Scientist: The target is the gp18 domain-containing baseplate plug protein of cyanophage Pam3: MEQLKYYGCRVALYNDKNYTCFIKLSDFTYHLAFRYNTFAGAYMLTVYDANGNTLISNKMVKPDRMFDIRPRENSVESLNLVFNKIFPNADVNYDKWDDNMMCTAYLTRWENVEQ

The starting nanobody, numbered sequentially along its chain, is: QVQLVESGGGLVQPGGSLRLSCAASGSNIRFSLNGWYRQAPGKQRELVAHINPGGRTYYADSVKGRFTISRDNAKNTVYLQMNSLKPEDTAVYYCNEHELSYGEVSVSSNGDGGSWGQGTQVTVSS

The two are predicted to dock like this:
């Protein structure tokens, strides 16, 4: 019998120019590397799996947009990262990238778990 | 304390449509995993649809293309638009919410944990 599992957690954000977060969902560990790009005026995001494979590379963080890191046609085995603006109409200020200042971030994983 | 109140169920003919609503209080649906489940008599409760904080949706194969999950963040309400209804869609429909935190939250297709509404009956019959 097919069994579907949905995993999610909040991702802490920091106001550092470069930092890495380690997030575990199910049996998978992900490394989220944030690097502030002065030309873009925004953070660039790179995500690795536990084996060091790059899942996305140097993508500009765009609040209120979902990153489909491992998209699947039916979304059952997908990994998604989202940055929800706390104040929907505010301009994003990356100098205040701490949790509860500009965005709340979530990493979610949906997978088909065989029995 | 999170409270979920479903509404919009009823009796409808095959091919008809209904829209279910799930009004949430004590939580902010923008920061939660939200889902619709259904249970027919004598059957296990099954996942119908989910929506994550970013708006990513999932649908069971049996409803794909006919049902749409959505939300209105200003009203803190999750919806299920059900089109092209069939007799096999007859069930009690429940909404479910899992608030996200820094610890892992997991939800199975049978809907363990979180907050549940009381259910709303949908009957598709001639």
């Amino acid at each position: 019998m097919e069994q579907l599992k949905y995993y999610g957690c909040r991702v802490a954000l920091y106001n550092d120019k470069n930092y890495t977060c380690f997030i575990k969902l199910s049996d998978f560990t992900y490394h989220l590397a944030f690097r502030y790009n002065t030309f873009a005026g925004a953070y660039m995001l790179t995500v690795y799996d536990a084996n060091g494979n790059t899942l996305i590379s140097n993508k500009m963080v765009k609040p209120d947009r979902m990153f489909d890191i491992r998209p699947r046609e039916n979304s059952v085995e997908s990994l998604n990262l989202v940055f929800n603006k706390i104040f929907p109409n505010a301009d994003v200020n990356y100098d205040k990238w701490d949790d509860n200042m500009m965005c709340t971030a979530y990493l979610t994983r949906w997978e088909n778990v065989e029995q | 304390q999170v409270q979920l109140v479903e509404s919009g169920g009823g009796l409808v003919q095959p091919g008809g449509s209904l829209r279910l609503s799930c009004a949430a209080s004590g939580s902010n649906i923008r920061f939660s995993l939200n889902g619709w489940y259904r249970q027919a008599p004598g059957k296990q409760r099954e996942l119908v649809a989910h929506i994550n904080p970013g708006g990513r949706t999932y649908y069971a194969d049996s409803v794909k293309g006919r049902f749409t999950i959505s939300r209105d963040n200003a009203k803190n309400t999750v919806y299920l638009q059900m089109n092209s209804l069939k007799p096999e869609d007859t069930a009690v429909y429940y909404c479910n919410e899992h608030e996200l935190s820094y610890g892992e939250v997991s939800v199975s297709s049978n809907g363990d944990g979180g907050s549940w509404g009381q259910g709303t009956q949908v009957t598709v019959s001639s």

Colleague: All the structures and binding effects here are computed rather than measured.

Scientist: Can you tell me whether P53F improves the nanobody's predicted affinity?

Colleague: No, predicted affinity drops. Pro53, in CDR2, rests against the target's Tyr106 and makes a backbone hydrogen bond to its Asn84. With phenylalanine, no reliable binding pose emerges, perhaps because the ring needs too much room. The starting design remains our template.

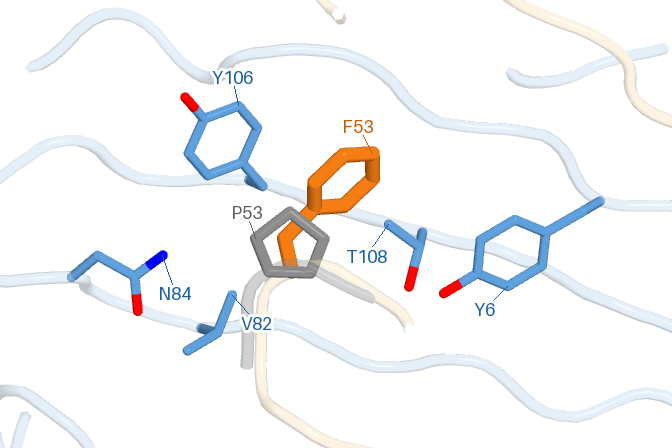
P53F near target Asn84 and Tyr106, with the old side chain gray, the new one orange and target residues blue. Only one of the repeated predictions is pictured each time, with dashes for its possible hydrogen bonds; the text counts only contacts that most of the models share.

Scientist: Does S101L/V107A make a better or a worse binder?

Colleague: A far worse one, by prediction. In CDR3, Ser101 and Val107 pair backbone to backbone with the target's Arg10 and Tyr6, respectively. The variant has no dependable pose. Side chains can influence how readily a backbone pairs, but either mutation could be responsible.

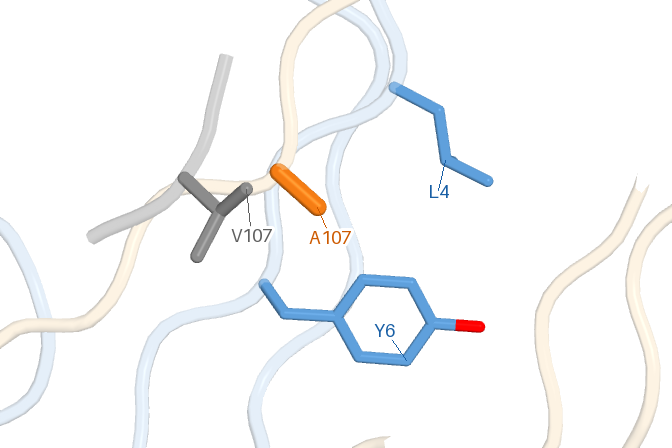
V107A beside target Leu4 and Tyr6.

Scientist: Is it correct that N34M/S109T outperforms the template?

Colleague: No, predicted performance is on par. Position 34, in CDR1, has no consistent target contact either way. In CDR3, Thr109 keeps serine's packing and backbone pairing with the target's Leu4, so an extra methyl seems tolerated. Neither mutation is kept.

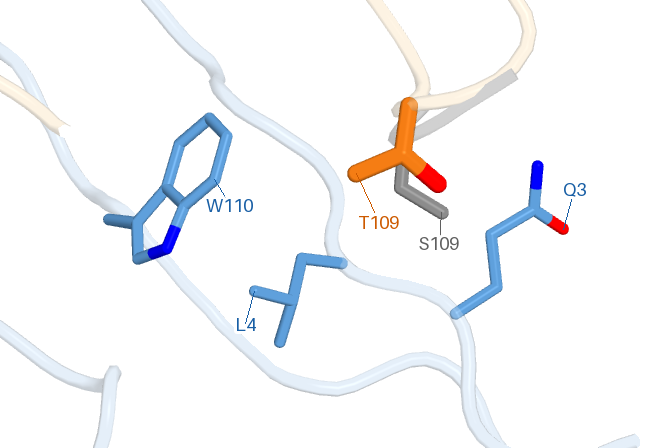
S109T with target Gln3, Leu4 and Trp110.

Scientist: Which describes L33M/S106T: stronger than the template, or weaker?

Colleague: Stronger, as modelled, and it becomes the template. In CDR1, Leu33 touches the target's Tyr6, whereas the longer, more flexible methionine reaches its Tyr106. CDR3's residue 106 lies against target Tyr7 as either serine or threonine.

Nearby, the binder's Asn52 gains contact with Tyr106 and its Leu100 with Cys9. Its Phe31 shifts from Thr104 and Tyr106 to Met102, and its Pro53 loses the Asn84 bond. Repacking may help, as may threonine's preference for extended backbones; the two mutations can't be separated.

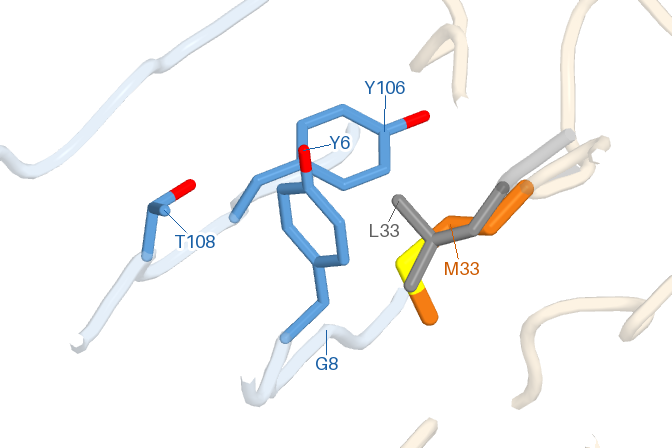
L33M among target Tyr6, Gly8 and Tyr106.

Scientist: Does P53I/Y102F improve predicted affinity?

Colleague: No, it falls sharply. Ile53 keeps proline's contact with the target's Tyr106, adds a backbone hydrogen bond to it and also touches target Thr104. CDR3's Phe102 covers target Arg10, Val11 and Ala12 just as tyrosine does. The binder's Leu100 loses Cys9, but these contacts hardly explain so large a drop.

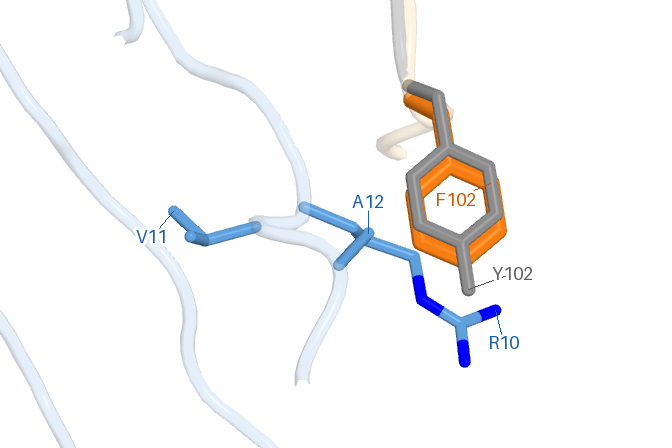
Y102F against target Arg10, Val11 and Ala12.

Scientist: Would L100I/S101M make the binder better or worse?

Colleague: Much worse, the predictions say. CDR3's Leu100 nestles among the target's Gly8, Cys9, Thr104 and Tyr106, while Ser101 pairs with the Arg10 backbone. The variant finds no convincing pose. Isoleucine branches closer to the backbone and may fit that patch poorly, though methionine could equally be at fault.

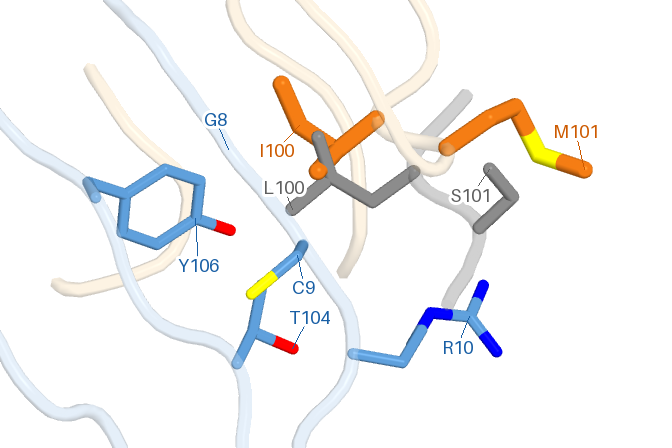
L100I/S101M with target Gly8, Cys9, Arg10, Thr104 and Tyr106.

Scientist: Is it correct that S101T outperforms the template?

Colleague: Correct, it is predicted to, and it becomes the new template. Both residues make the same backbone bond with the target's Arg10, so the contacts don't explain the gain. Threonine may steady the extended backbone while staying small and keeping a hydroxyl.

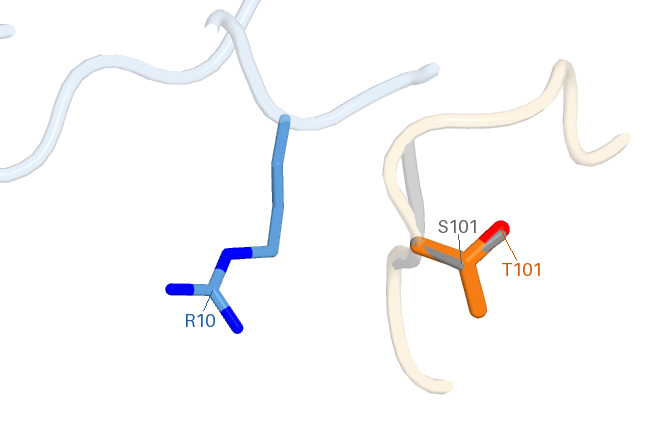
S101T beside target Arg10.

Scientist: Is E104V/S109Y a stronger binder or a weaker one?

Colleague: A weaker one, computationally. CDR3's Glu104 lies against the target's Tyr7 and Leu25 and hydrogen-bonds to its Ser26 backbone. Valine keeps the packing but cannot make that bond. Tyr109 retains backbone pairing with target Leu4, but replaces serine's hydrogen bond to Gln3 with simple contact. Either lost bond might matter.

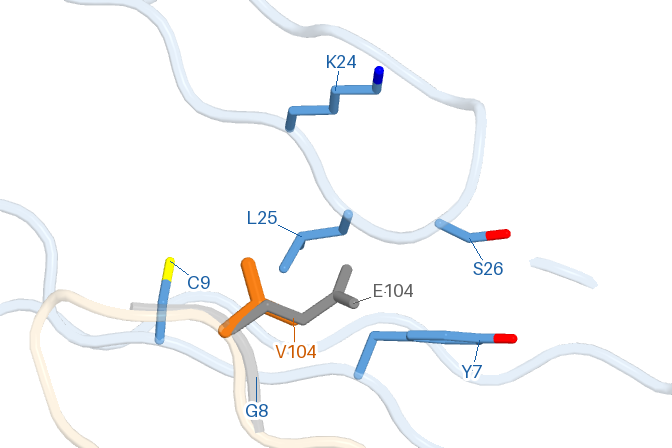
E104V near target Tyr7, Leu25 and Ser26.

Scientist: Can you tell me whether T101I/V105R improves affinity?

Colleague: No, computed affinity drops steeply, and no trustworthy pose remains. In the template, Thr101 and Val105 pair with the backbone of target Arg10 and Gly8. Isoleucine removes a hydroxyl, and arginine puts a long, charged chain in place of a compact, strand-favoring one. Either could upset the pairing.

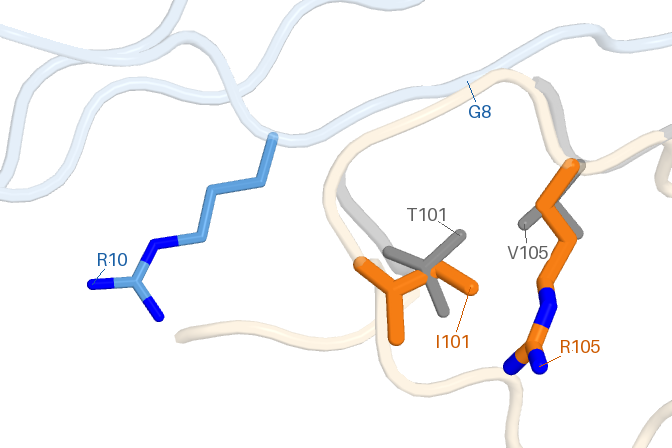
T101I/V105R with target Gly8 and Arg10.

Scientist: Does S109F make a better or a worse binder?

Colleague: A far worse one, in the predictions. Ser109 hydrogen-bonds to the target's Gln3 and pairs with its Leu4, while phenylalanine leaves the pose uncertain. This spot may prefer a hydroxyl. Bulk alone is an incomplete explanation, since the variant with tyrosine here keeps its pose.

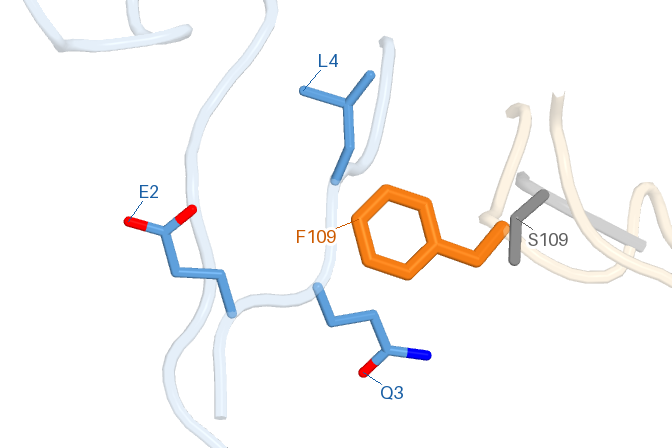
S109F near target Glu2, Gln3 and Leu4.

Scientist: Is it correct that N52H/T106L outperforms the template?

Colleague: No, it is predicted to underperform badly. CDR2's Asn52 hydrogen-bonds to the target's Asn80 and touches its Tyr106; histidine gives up both and contacts Tyr6 and Thr108 instead. The binder's Leu106 keeps target Tyr7 and adds Lys5.

The binder's Phe31 and Pro53 regain their starting contacts, while its Leu100 loses Cys9 and Thr104. Larger side chains may be displacing the loops, though neither mutation is isolated.

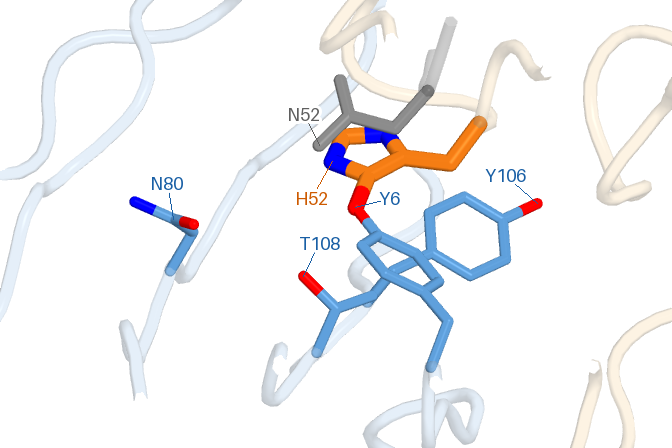
N52H among target Tyr6, Asn80, Tyr106 and Thr108.

Scientist: Which describes L100Q/Y102N: stronger or weaker?

Colleague: Far weaker, as modelled, with no settled pose. Leu100 loses its fit against the target's Gly8, Cys9, Thr104 and Tyr106. Tyr102 normally covers target Arg10, Val11 and Ala12 and hydrogen-bonds to Arg10. Polar amides probably replace that leucine and ring poorly, though their shares of the loss are unknown.

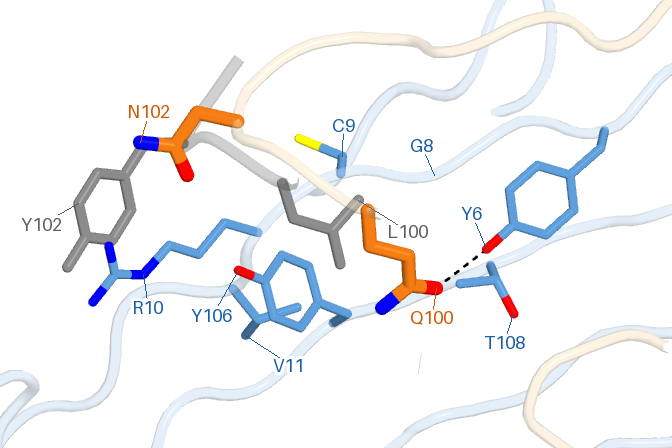
L100Q/Y102N with target Gly8, Cys9, Arg10, Val11 and Tyr106.

Scientist: Does G54N/R56E improve predicted affinity?

Colleague: No, it drops. In CDR2, Gly54 only grazes the target, whereas asparagine sits against its Met66 and Val82. Glu56 keeps arginine's hydrogen bond to target Ser78 and adds one to Asn80, but forfeits the salt bridge with Asp68. The binder's Asn52 loses its Asn80 bond, and its Ser108 loses Lys5. Reversing the charge near an aspartate is a plausible cause, though glycine's flexibility may also matter.

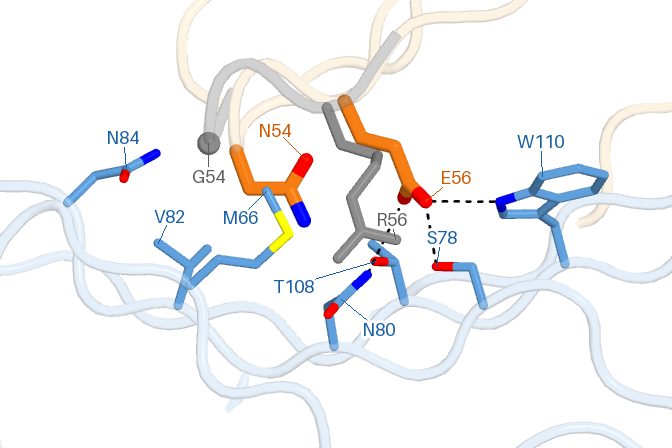
G54N/R56E near target Met66, Ser78, Asn80 and Val82.

Scientist: Would P53G/S108T make the binder better or worse?

Colleague: Far better, by prediction, and it becomes the template. Gly53 exchanges proline's packing against target Tyr106 for a backbone hydrogen bond to it. In CDR3, Thr108 gives up serine's contact with target Lys5 and makes no lasting replacement.

The binder's Met33 gains Gly8, and its Tyr58 now touches and hydrogen-bonds to the target's own Thr108. Its Arg56 loses the Ser78 bond, and its Ser109 the Leu4 pairing. Isoleucine at 53 also bonds to Tyr106, so that bond alone is unlikely to be the reason. Glycine may let CDR2 settle closer, but threonine could contribute too.

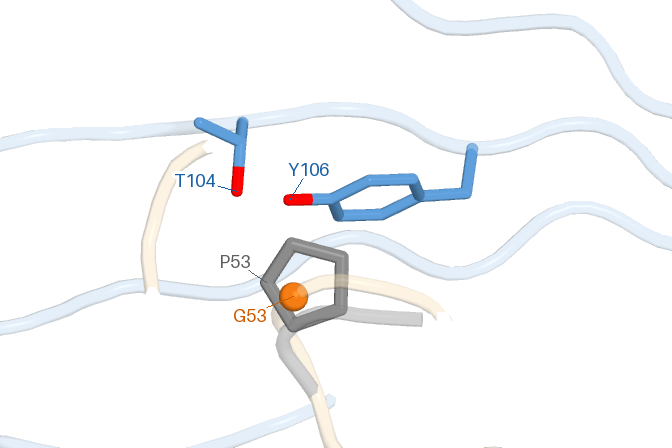
P53G beside target Thr104 and Tyr106.

Scientist: Is it correct that E104A/T106S outperforms the template?

Colleague: No, it is predicted to underperform. Ala104 touches the target's Leu25 but lacks glutamate's Tyr7 contact and Ser26 bond. Ser106 still meets target Tyr7. The binder's Arg56 and Thr108 pick up Ser78 and Lys5, while its Leu100 loses a backbone bond to Arg10. As with valine at 104, losing the Ser26 bond accompanies a decline, though undoing S106T may also cost something.

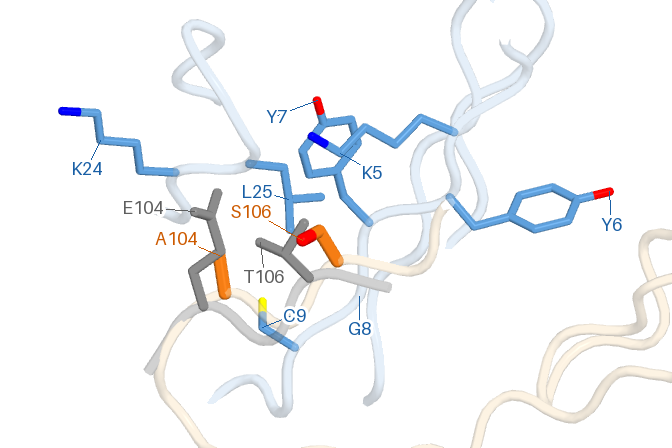
E104A/T106S near target Lys5, Tyr7 and Leu25.

Scientist: Which design is best overall, and what does this target want?

Colleague: The best carries L33M/P53G/S101T/S106T/S108T and is predicted to bind far better than the start, with a confidently modelled interface: QVQLVESGGGLVQPGGSLRLSCAASGSNIRFSMNGWYRQAPGKQRELVAHINGGGRTYYADSVKGRFTISRDNAKNTVYLQMNSLKPEDTAVYYCNEHELTYGEVTVTSNGDGGSWGQGTQVTVSS

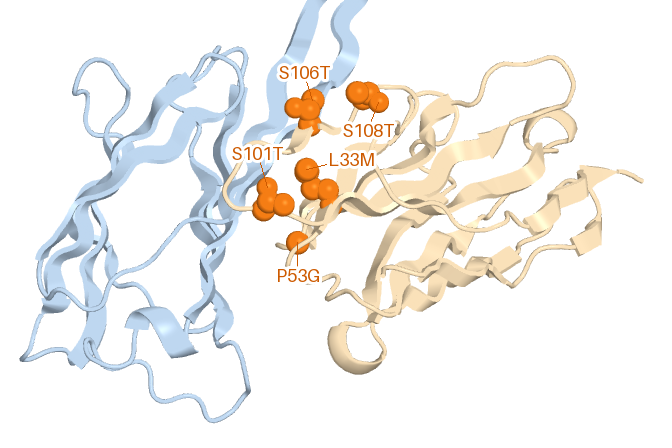
The final complex, with the target pale blue, the binder pale orange and side chains that differ from the start as orange spheres.

Colleague: The predictions favor a CDR3 that pairs its backbone with the target's Tyr6, Gly8 and Arg10, through the binder's Val107, Val105 and Thr101. Threonine at 101 is the only gain shown by a single mutation, and threonines at 106 and 108 appear in improved pairs.

They also favor nonpolar packing from the binder's Met33 and Leu100 around target Gly8 and Tyr106, a tyrosine at 102 over Arg10 to Ala12, and glycine at 53. The polar partners to keep are the binder's Asn52 for target Asn80, Arg56 for Asp68, Tyr58 for Thr108 and Glu104 for the Ser26 backbone.

They disfavor phenylalanine at 53 or 109. More tentatively, because these mutations come in pairs, they disfavor larger hydrophobic residues at 101, amides at 100 and 102, an acid at 56, arginine at 105 and nonpolar replacements at 104.